A binder for this site on the Variovorax tail assembly chaperone faces a mixed chemical problem. The target's helices present hydrophobic side chains interspersed with acidic and basic ones, while an adjoining loop offers polar backbone groups. Covering the nonpolar surface means approaching groups that need either water or a suitable partner.

The target sequence is: MPKTKLGRPPESFDHTVKFIGLDGREDEIKVKFRYRTREEYAEFMDELFSAKKSEGAVAAGAEIKAAAKEGIDRDVEHIEGALLGWDFEDALDRVSIRLLANEVPAAIAAITDDYRVAITEGRVKN

The starting design, a 67-residue helical minibinder, is: MKTAKEYIEELIQAKNLDEVLEIVAEVRKEIKKDPEFKKEFKELFKLFKPKMGFFMYNFIKYLVFKN

Predicted structure:
Amino acid sequence: MPKTKLGRPPESFDHTVKFIGLDGREDEIKVKFRYRTREEYAEFMDELFSAKKSEGAVAAGAEIKAAAKEGIDRDVEHIEGALLGWDFEDALDRVSIRLLANEVPAAIAAITDDYRVAITEGRVKN
Amino acid sequence: MKTAKEYIEELIQAKNLDEVLEIVAEVRKEIKKDPEFKKEFKELFKLFKPKMGFFMYNFIKYLVFKN
């Protein structure tokens, strides 16, 4: 008899995310991911793509600072939707998430990719 | 015929995942038939990374260039 019970998904699951730190060495962070079903994750992705976009930003010649801010804000929204906790000393809040996204983009890339893989490939255990 | 820049602008402005996937399918067709388009798309797409953010950039890059 399988141990898996239908209709009772977890609210969250723990995961260790590995990334290359600013010193070029492997670092890691323990996070608590918000559980989403495949359908809920598809809705989450739709919301991320529907986020407000700057008008007229059509070329690489656009103001570099404005473009970077927009990209950071997209990554912040992603992390806010994906994480319920982390083991950085800082509290998990928008200010600290933005600091991470701005200062350590490798961590953002690793966290968001690990979340996608965990949900879409069905490997929510770590 | 759309240019690489026009495709990238459509990807940035896409309103949902379905639109992203439709645009990616068109880009993949152009890449397969035109090596110069592939080269141009690769180079130009990198310039839009700051605006897209790291997830969106890497996700679309994966979709376009996966086998």
């Amino acid at each position: 008899m399988p141990k898996t019970k239908l209709g009772r998904p977890p609210e969250s699951f723990d995961h260790t995310v590995k990334f290359i730190g600013l010193d070029g060495r492997e670092d890691e962070i323990k996070v608590k991911f918000r559980y989403r079903t495949r359908e809920e994750y598809a809705e989450f992705m739709d919301e991320l793509f529907s986020a407000k976009k700057s008008e007229g930003a059509v070329a690489a010649g656009a103001e570099i600072k404005a473009a970077a801010k927009e990209g950071i804000d997209r990554d912040v929204e992603h992390i806010e939707g994906a994480l319920l906790g982390w083991d950085f000393e800082d509290a998990l809040d928008r200010v600290s998430i933005r600091l991470l996204a701005n200062e350590v983009p490798a961590a953002i890339a690793a966290i968001t990719d690990d979340y996608r893989v965990a949900i879409t490939e069905g490997r929510v255990k770590n | 015929m759309k240019t690489a820049k026009e495709y990238i602008e459509e990807l940035i402005q896409a309103k949902n995942l379905d639109e992203v996937l439709e645009i990616v399918a068109e880009v993949r067709k152009e890449i397969k038939k035109d090596p110069e388009f592939k080269k141009e798309f690769k180079e130009l797409f990198k310039l839009f990374k700051p605006k897209m953010g790291f997830f969106m950039y890497n996700f679309i890059k994966y979709l376009v260039f996966k086998n």

All structures, and all gains, losses and ties in binding, are computed rather than measured. Each trial makes one mutation in the best design so far.

## Trial 1: F55A

Were the binder to take on F55A, the predicted result would be a large improvement in binding. In helix 4, the phenylalanine lies against target M45, H78, T112 and R116. Alanine keeps the H78 and T112 contacts and the backbone hydrogen bond to target D75, while binder L17 gains packing against target A42 and D46. The smaller side chain probably lets the binder seat more comfortably. F55A is carried forward.

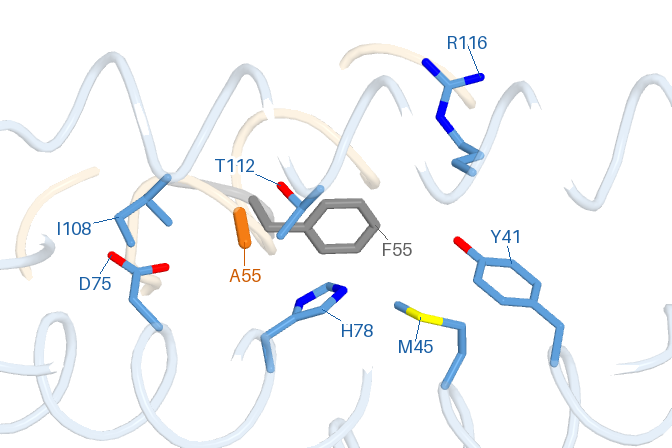
F55A is shown with the old side chain in gray, the new one in orange, and target residues including M45, D75, H78 and T112 in blue. The close-ups each come from a single predicted structure, whose polar contacts are dashed; the text goes by what most predictions agree on, which may be fewer bonds.

## Trial 2: K51M

On this prediction, K51M would make binding much weaker. The lysine, in helix 3, forms a hydrogen bond with target S54 and a salt bridge with target E70. Methionine rests against target V58 and A67 but makes neither polar interaction, which suggests that a nonpolar chain of similar length is not enough here.

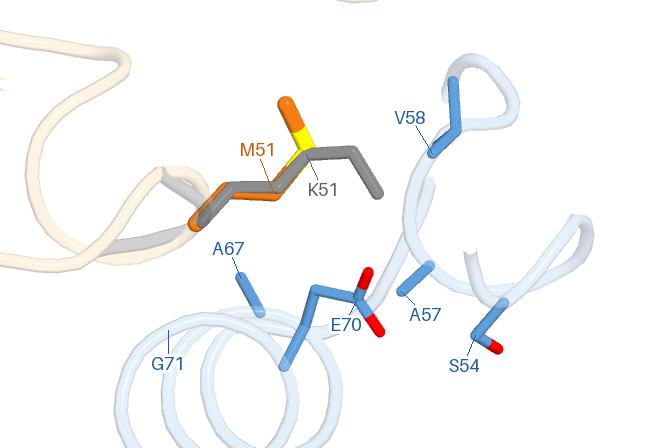
K51M is shown with target S54, A57, V58, A67, E70 and G71.

## Trial 3: I12E

I12E is expected to render the binder more potent at binding the target. In helix 1, isoleucine's contact with target V58 gives way to a salt bridge between glutamate and target R74, and binder Q13 and K51 gain hydrogen bonds to the backbone of target S54. These gains apparently outweigh the costs, which include placing the new acid near target E70 and losing the salt bridge from binder K51 to that residue. I12E joins F55A in the best design so far.

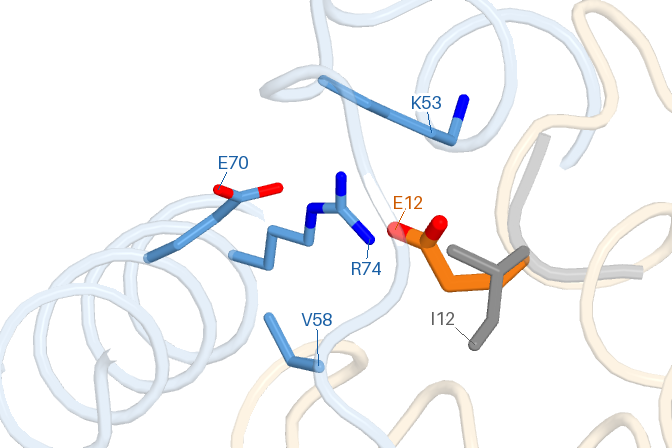
I12E is shown with target K53, V58, E70 and R74.

## Trial 4: K15R

For the K15R variant, the computed effect is inconsequential. Lysine, in the loop after helix 1, only grazes target F49 and S50, and arginine adds an equally faint contact with target D46. The exchange preserves the charge without creating a substantial interaction, and K15 stays.

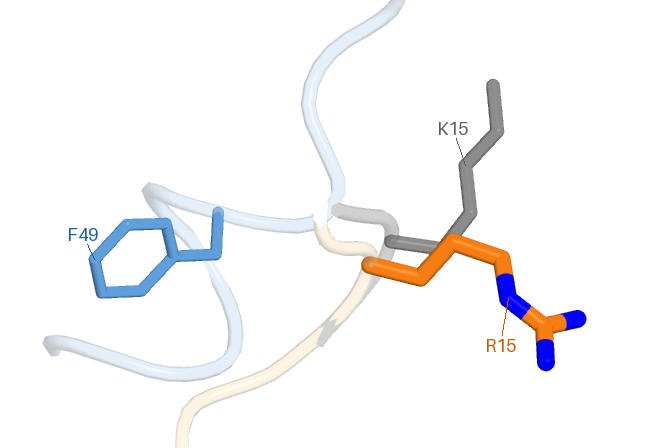
K15R is shown with target F49.

## Trial 5: K51A

As modelled, the K51A variant looks like a worse binder than the best design so far. Alanine retains the contact with target A67 and the main-chain hydrogen bond with target G71. It gives up lysine's hydrogen bonds to target S54 and G56 and its packing against E70, presumably because a methyl group has neither the reach nor a hydrogen-bond donor.

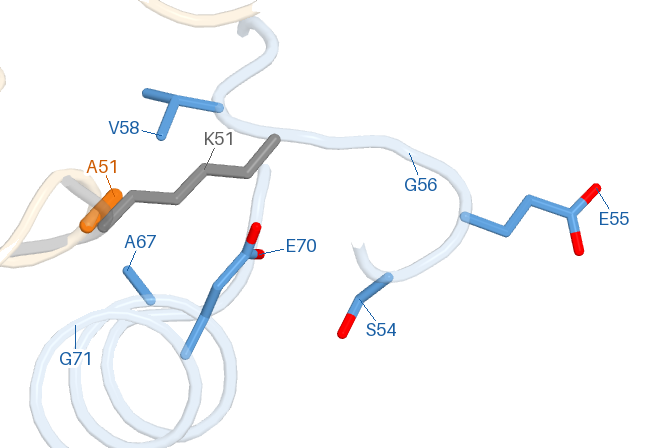
K51A is shown with target residues including S54, G56, A67, E70 and G71.

## Trial 6: K51R

With K51R, the predicted result would be essentially no change in binding. Arginine lacks lysine's interactions with target S54, but still donates a hydrogen bond to the backbone of target G56 and lies along A67 and E70. A long, positively charged donor thus seems to matter more than the exact set of bonds. Lysine is retained.

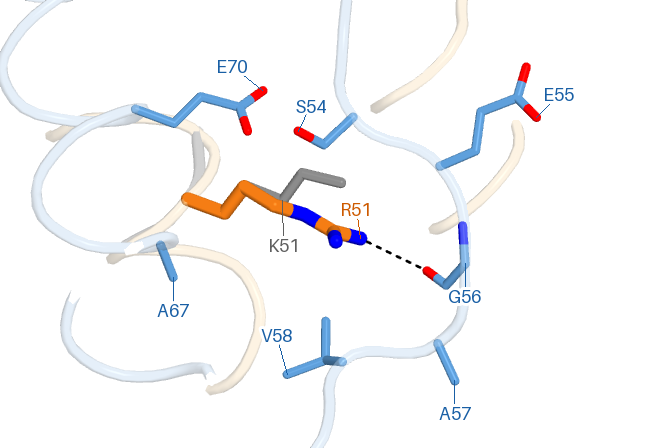
K51R is shown with target residues including S54, G56, A67 and E70.

## Trial 7: F54L

F54L is predicted to make binding weaker. The binder's phenylalanine, in helix 4, spans target P105 and A109, whereas leucine reaches only P105. Since the backbone hydrogen bond to target D75 survives, the loss probably reflects poorer coverage of this small nonpolar patch.

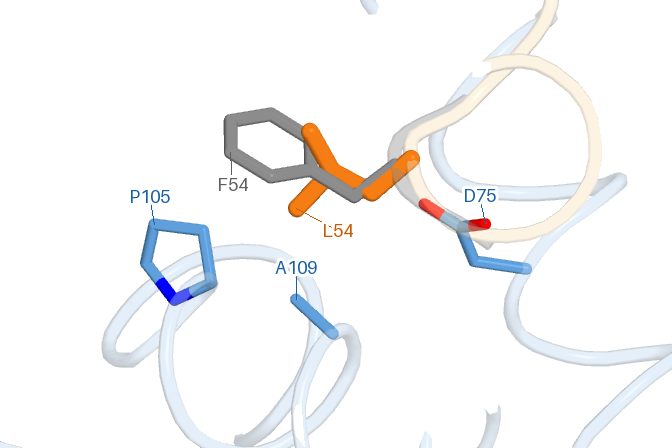
F54L is shown with target D75, P105 and A109.

## Trial 8: K15V

By computation, K15V may leave the binder less potent at binding the target. Valine, like lysine, only brushes target F49 and S50, and it adds a marginal contact with target K53. Elsewhere, binder Q13 and K51 lose their hydrogen bonds to the backbone of target S54. The effect may therefore be indirect, arising from a branched residue in the binder's loop or from the missing positive charge.

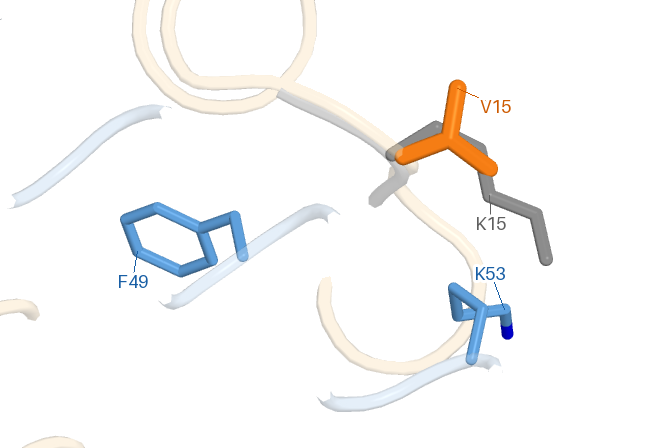
K15V is shown with target F49 and K53.

## Trial 9: M52F

The computed verdict on M52F is that it is strongly detrimental. At this helix 3 position, both side chains make only glancing contact with target G71 and R74, so their own contacts do not explain the result. Binder L17 loses its packing against target F49, and binder K51 its bond to the backbone of target S54, hinting that the rigid ring shifts the wider fit.

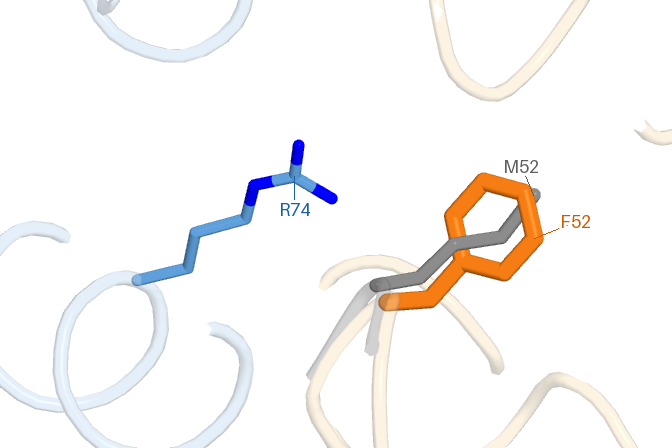
M52F is shown with target R74.

## Trial 10: Y62P

The Y62P variant looks, in prediction, like a far worse binder than the best design so far. Tyrosine in helix 4 leans against target R116, while the proline variant cannot be placed reliably on the target. Proline removes the aromatic ring and lacks the amide hydrogen that a helix uses, so both the contact and the helix may suffer.

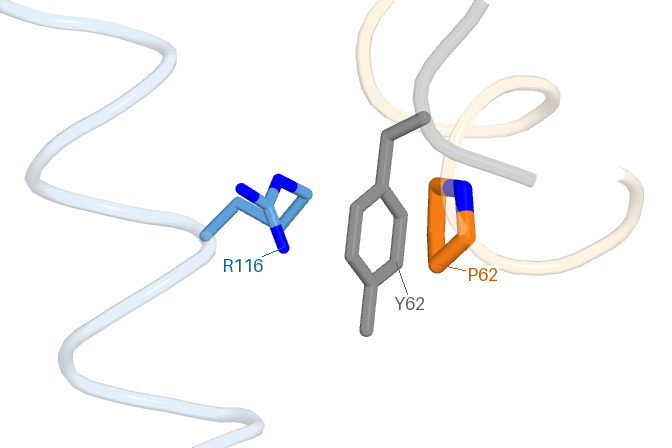
Y62P is shown with target R116.

## Trial 11: E12K

Were the binder to take on E12K, a large loss of binding would be expected. Lysine makes a backbone hydrogen bond to target K53, but the salt bridge with target R74 disappears, as do the bonds from binder Q13 and K51 to the backbone of target S54. Glutamate outperforms both isoleucine and lysine, suggesting that pairing with target R74 matters more than avoiding the nearby E70.

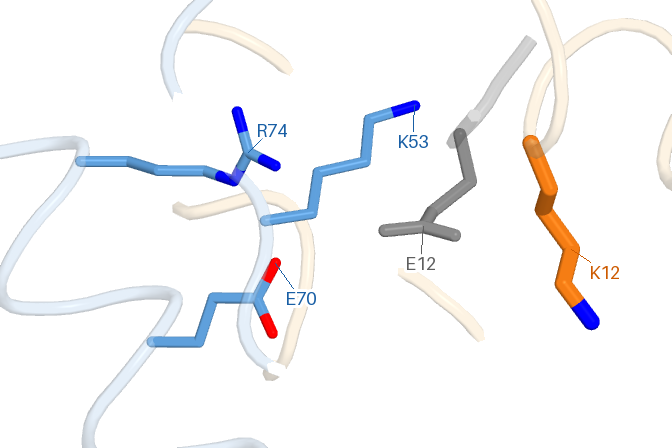
E12K is shown with target K53, E70 and R74.

## Trial 12: L47Y

On this prediction, L47Y would weaken binding greatly. The leucine, in helix 3, scarcely reaches target V58, and the variant yields no dependable model of the complex. The contacts leave the result unexplained, although a larger, more polar ring might disturb the binder's own packing or crowd the target's loop.

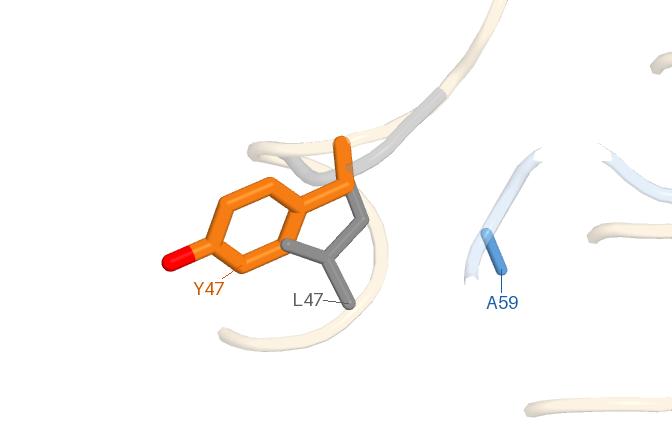
L47Y, laid onto the earlier design's pose, is shown with target A59.

## Trial 13: L17D

L17D is predicted to render the binder far less potent at binding the target. Leucine in helix 2 nestles against target A42, D46 and F49, whereas with aspartate the bound arrangement is uncertain. A likely reason is that the mutation strips away nonpolar packing while bringing a negative charge close to target D46.

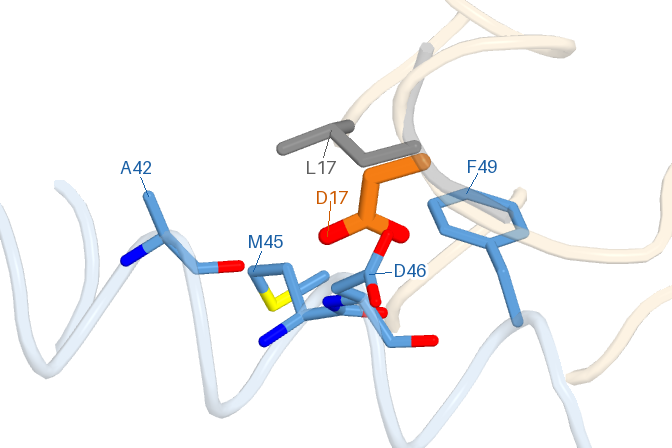
L17D, laid onto the earlier design's pose, is shown with target A42, M45, D46 and F49.

## Trial 14: N16D

For N16D, the computed effect is severely detrimental. Asparagine, in the loop before helix 2, sits at the edge of contact with target D46 and F49. Aspartate has nearly the same shape but sets a like charge beside D46, and hydrogen bonds from binder Q13 and A14 to the target's loop are lost. Electrostatic repulsion is the simplest interpretation.

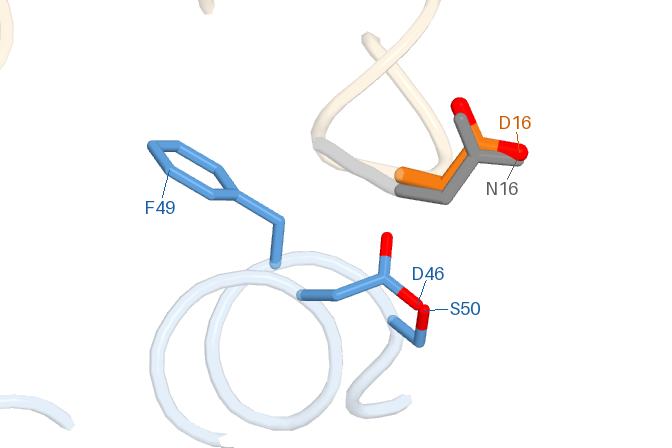
N16D is shown with target D46, F49 and S50.

## Trial 15: A55W

As modelled, the A55W variant looks like a much poorer binder than the best design so far. Alanine fits against target H78 and T112 with its backbone bonded to target D75, while tryptophan gives no trustworthy placement. The indole is probably too large for helix 4 to keep that close approach.

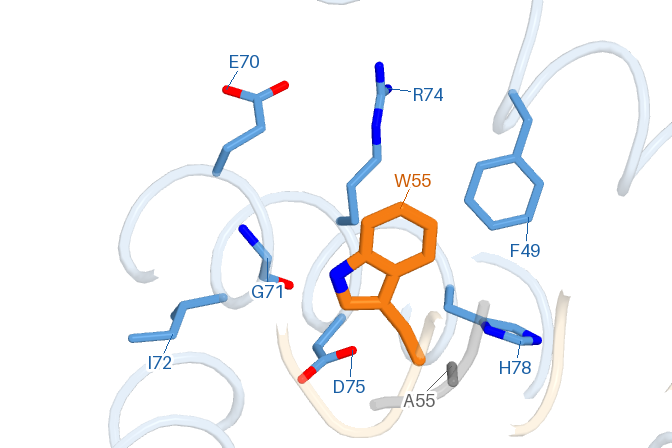
A55W is shown with target residues including F49, R74, D75 and H78.

## Trial 16: A55M

With A55M, the predicted result would be a large loss of binding. Alanine's close fit against target H78 and T112 again gives way to an uncertain complex. Methionine is flexible, yet like phenylalanine and tryptophan it fares far worse than alanine, which points to size as the constraint.

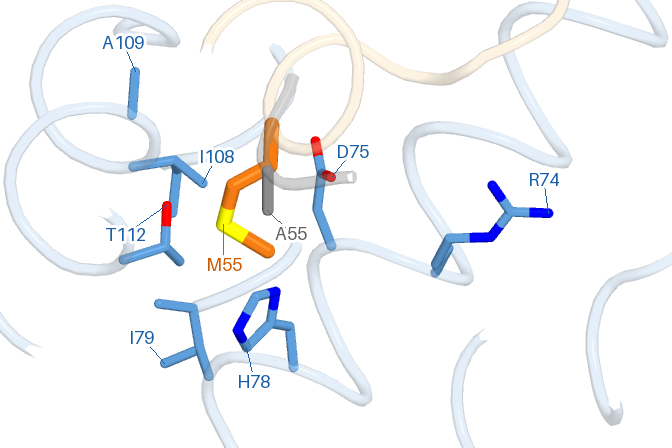
A55M is shown with target residues including D75, H78, I108 and T112.

## Trial 17: L17M

L17M is predicted to make binding weaker. Methionine keeps leucine's contacts with target D46 and F49 but exchanges A42 for M45, and binder Q13 and K51 lose their bonds to the backbone of target S54. Hydrophobic character seems to preserve much of the interaction, with leucine's branched shape providing the better fit. L17 stays.

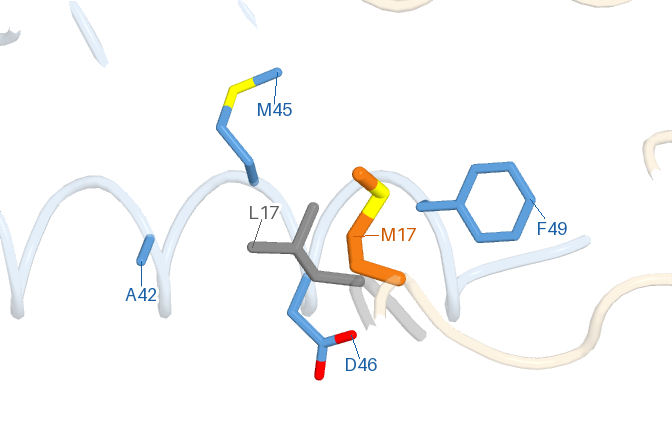
L17M is shown with target A42, M45, D46 and F49.

## What the target asks of a binder

The best design overall is I12E/F55A, which is predicted to bind far better than the starting design and has a confidently modelled interface.

Its sequence is: MKTAKEYIEELEQAKNLDEVLEIVAEVRKEIKKDPEFKKEFKELFKLFKPKMGFAMYNFIKYLVFKN

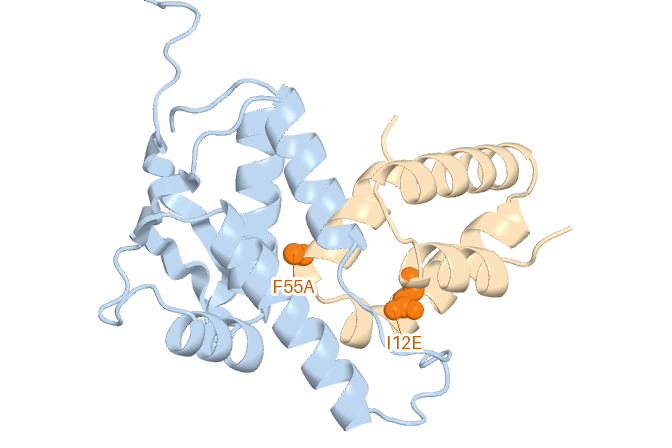
The final complex is shown with the target in pale blue, the binder in pale orange and the side chains changed by I12E/F55A as orange spheres.

The predictions favor a hydrophobic center in which binder L17, V20, M56, F59 and I60 gather around target F49. Of these only position 17 is varied, and leucine is preferred. Helix 4 does best with a small residue at 55, facing target H78 and T112, and with aromatic rings at 54, over target P105 and A109, and at 62, against target R116, although the only alternative tried at 62 is proline.

Around that center, the predictions favor an acid at binder position 12 to pair with target R74, and lysine or arginine at 51 to hydrogen-bond to the target's loop. Either basic residue also suits binder position 15. They argue against bulk at binder position 55, acids at 16 or 17 near target D46, proline at 62, and aromatic replacements for binder L47 and M52, even though those two residues hardly meet the target.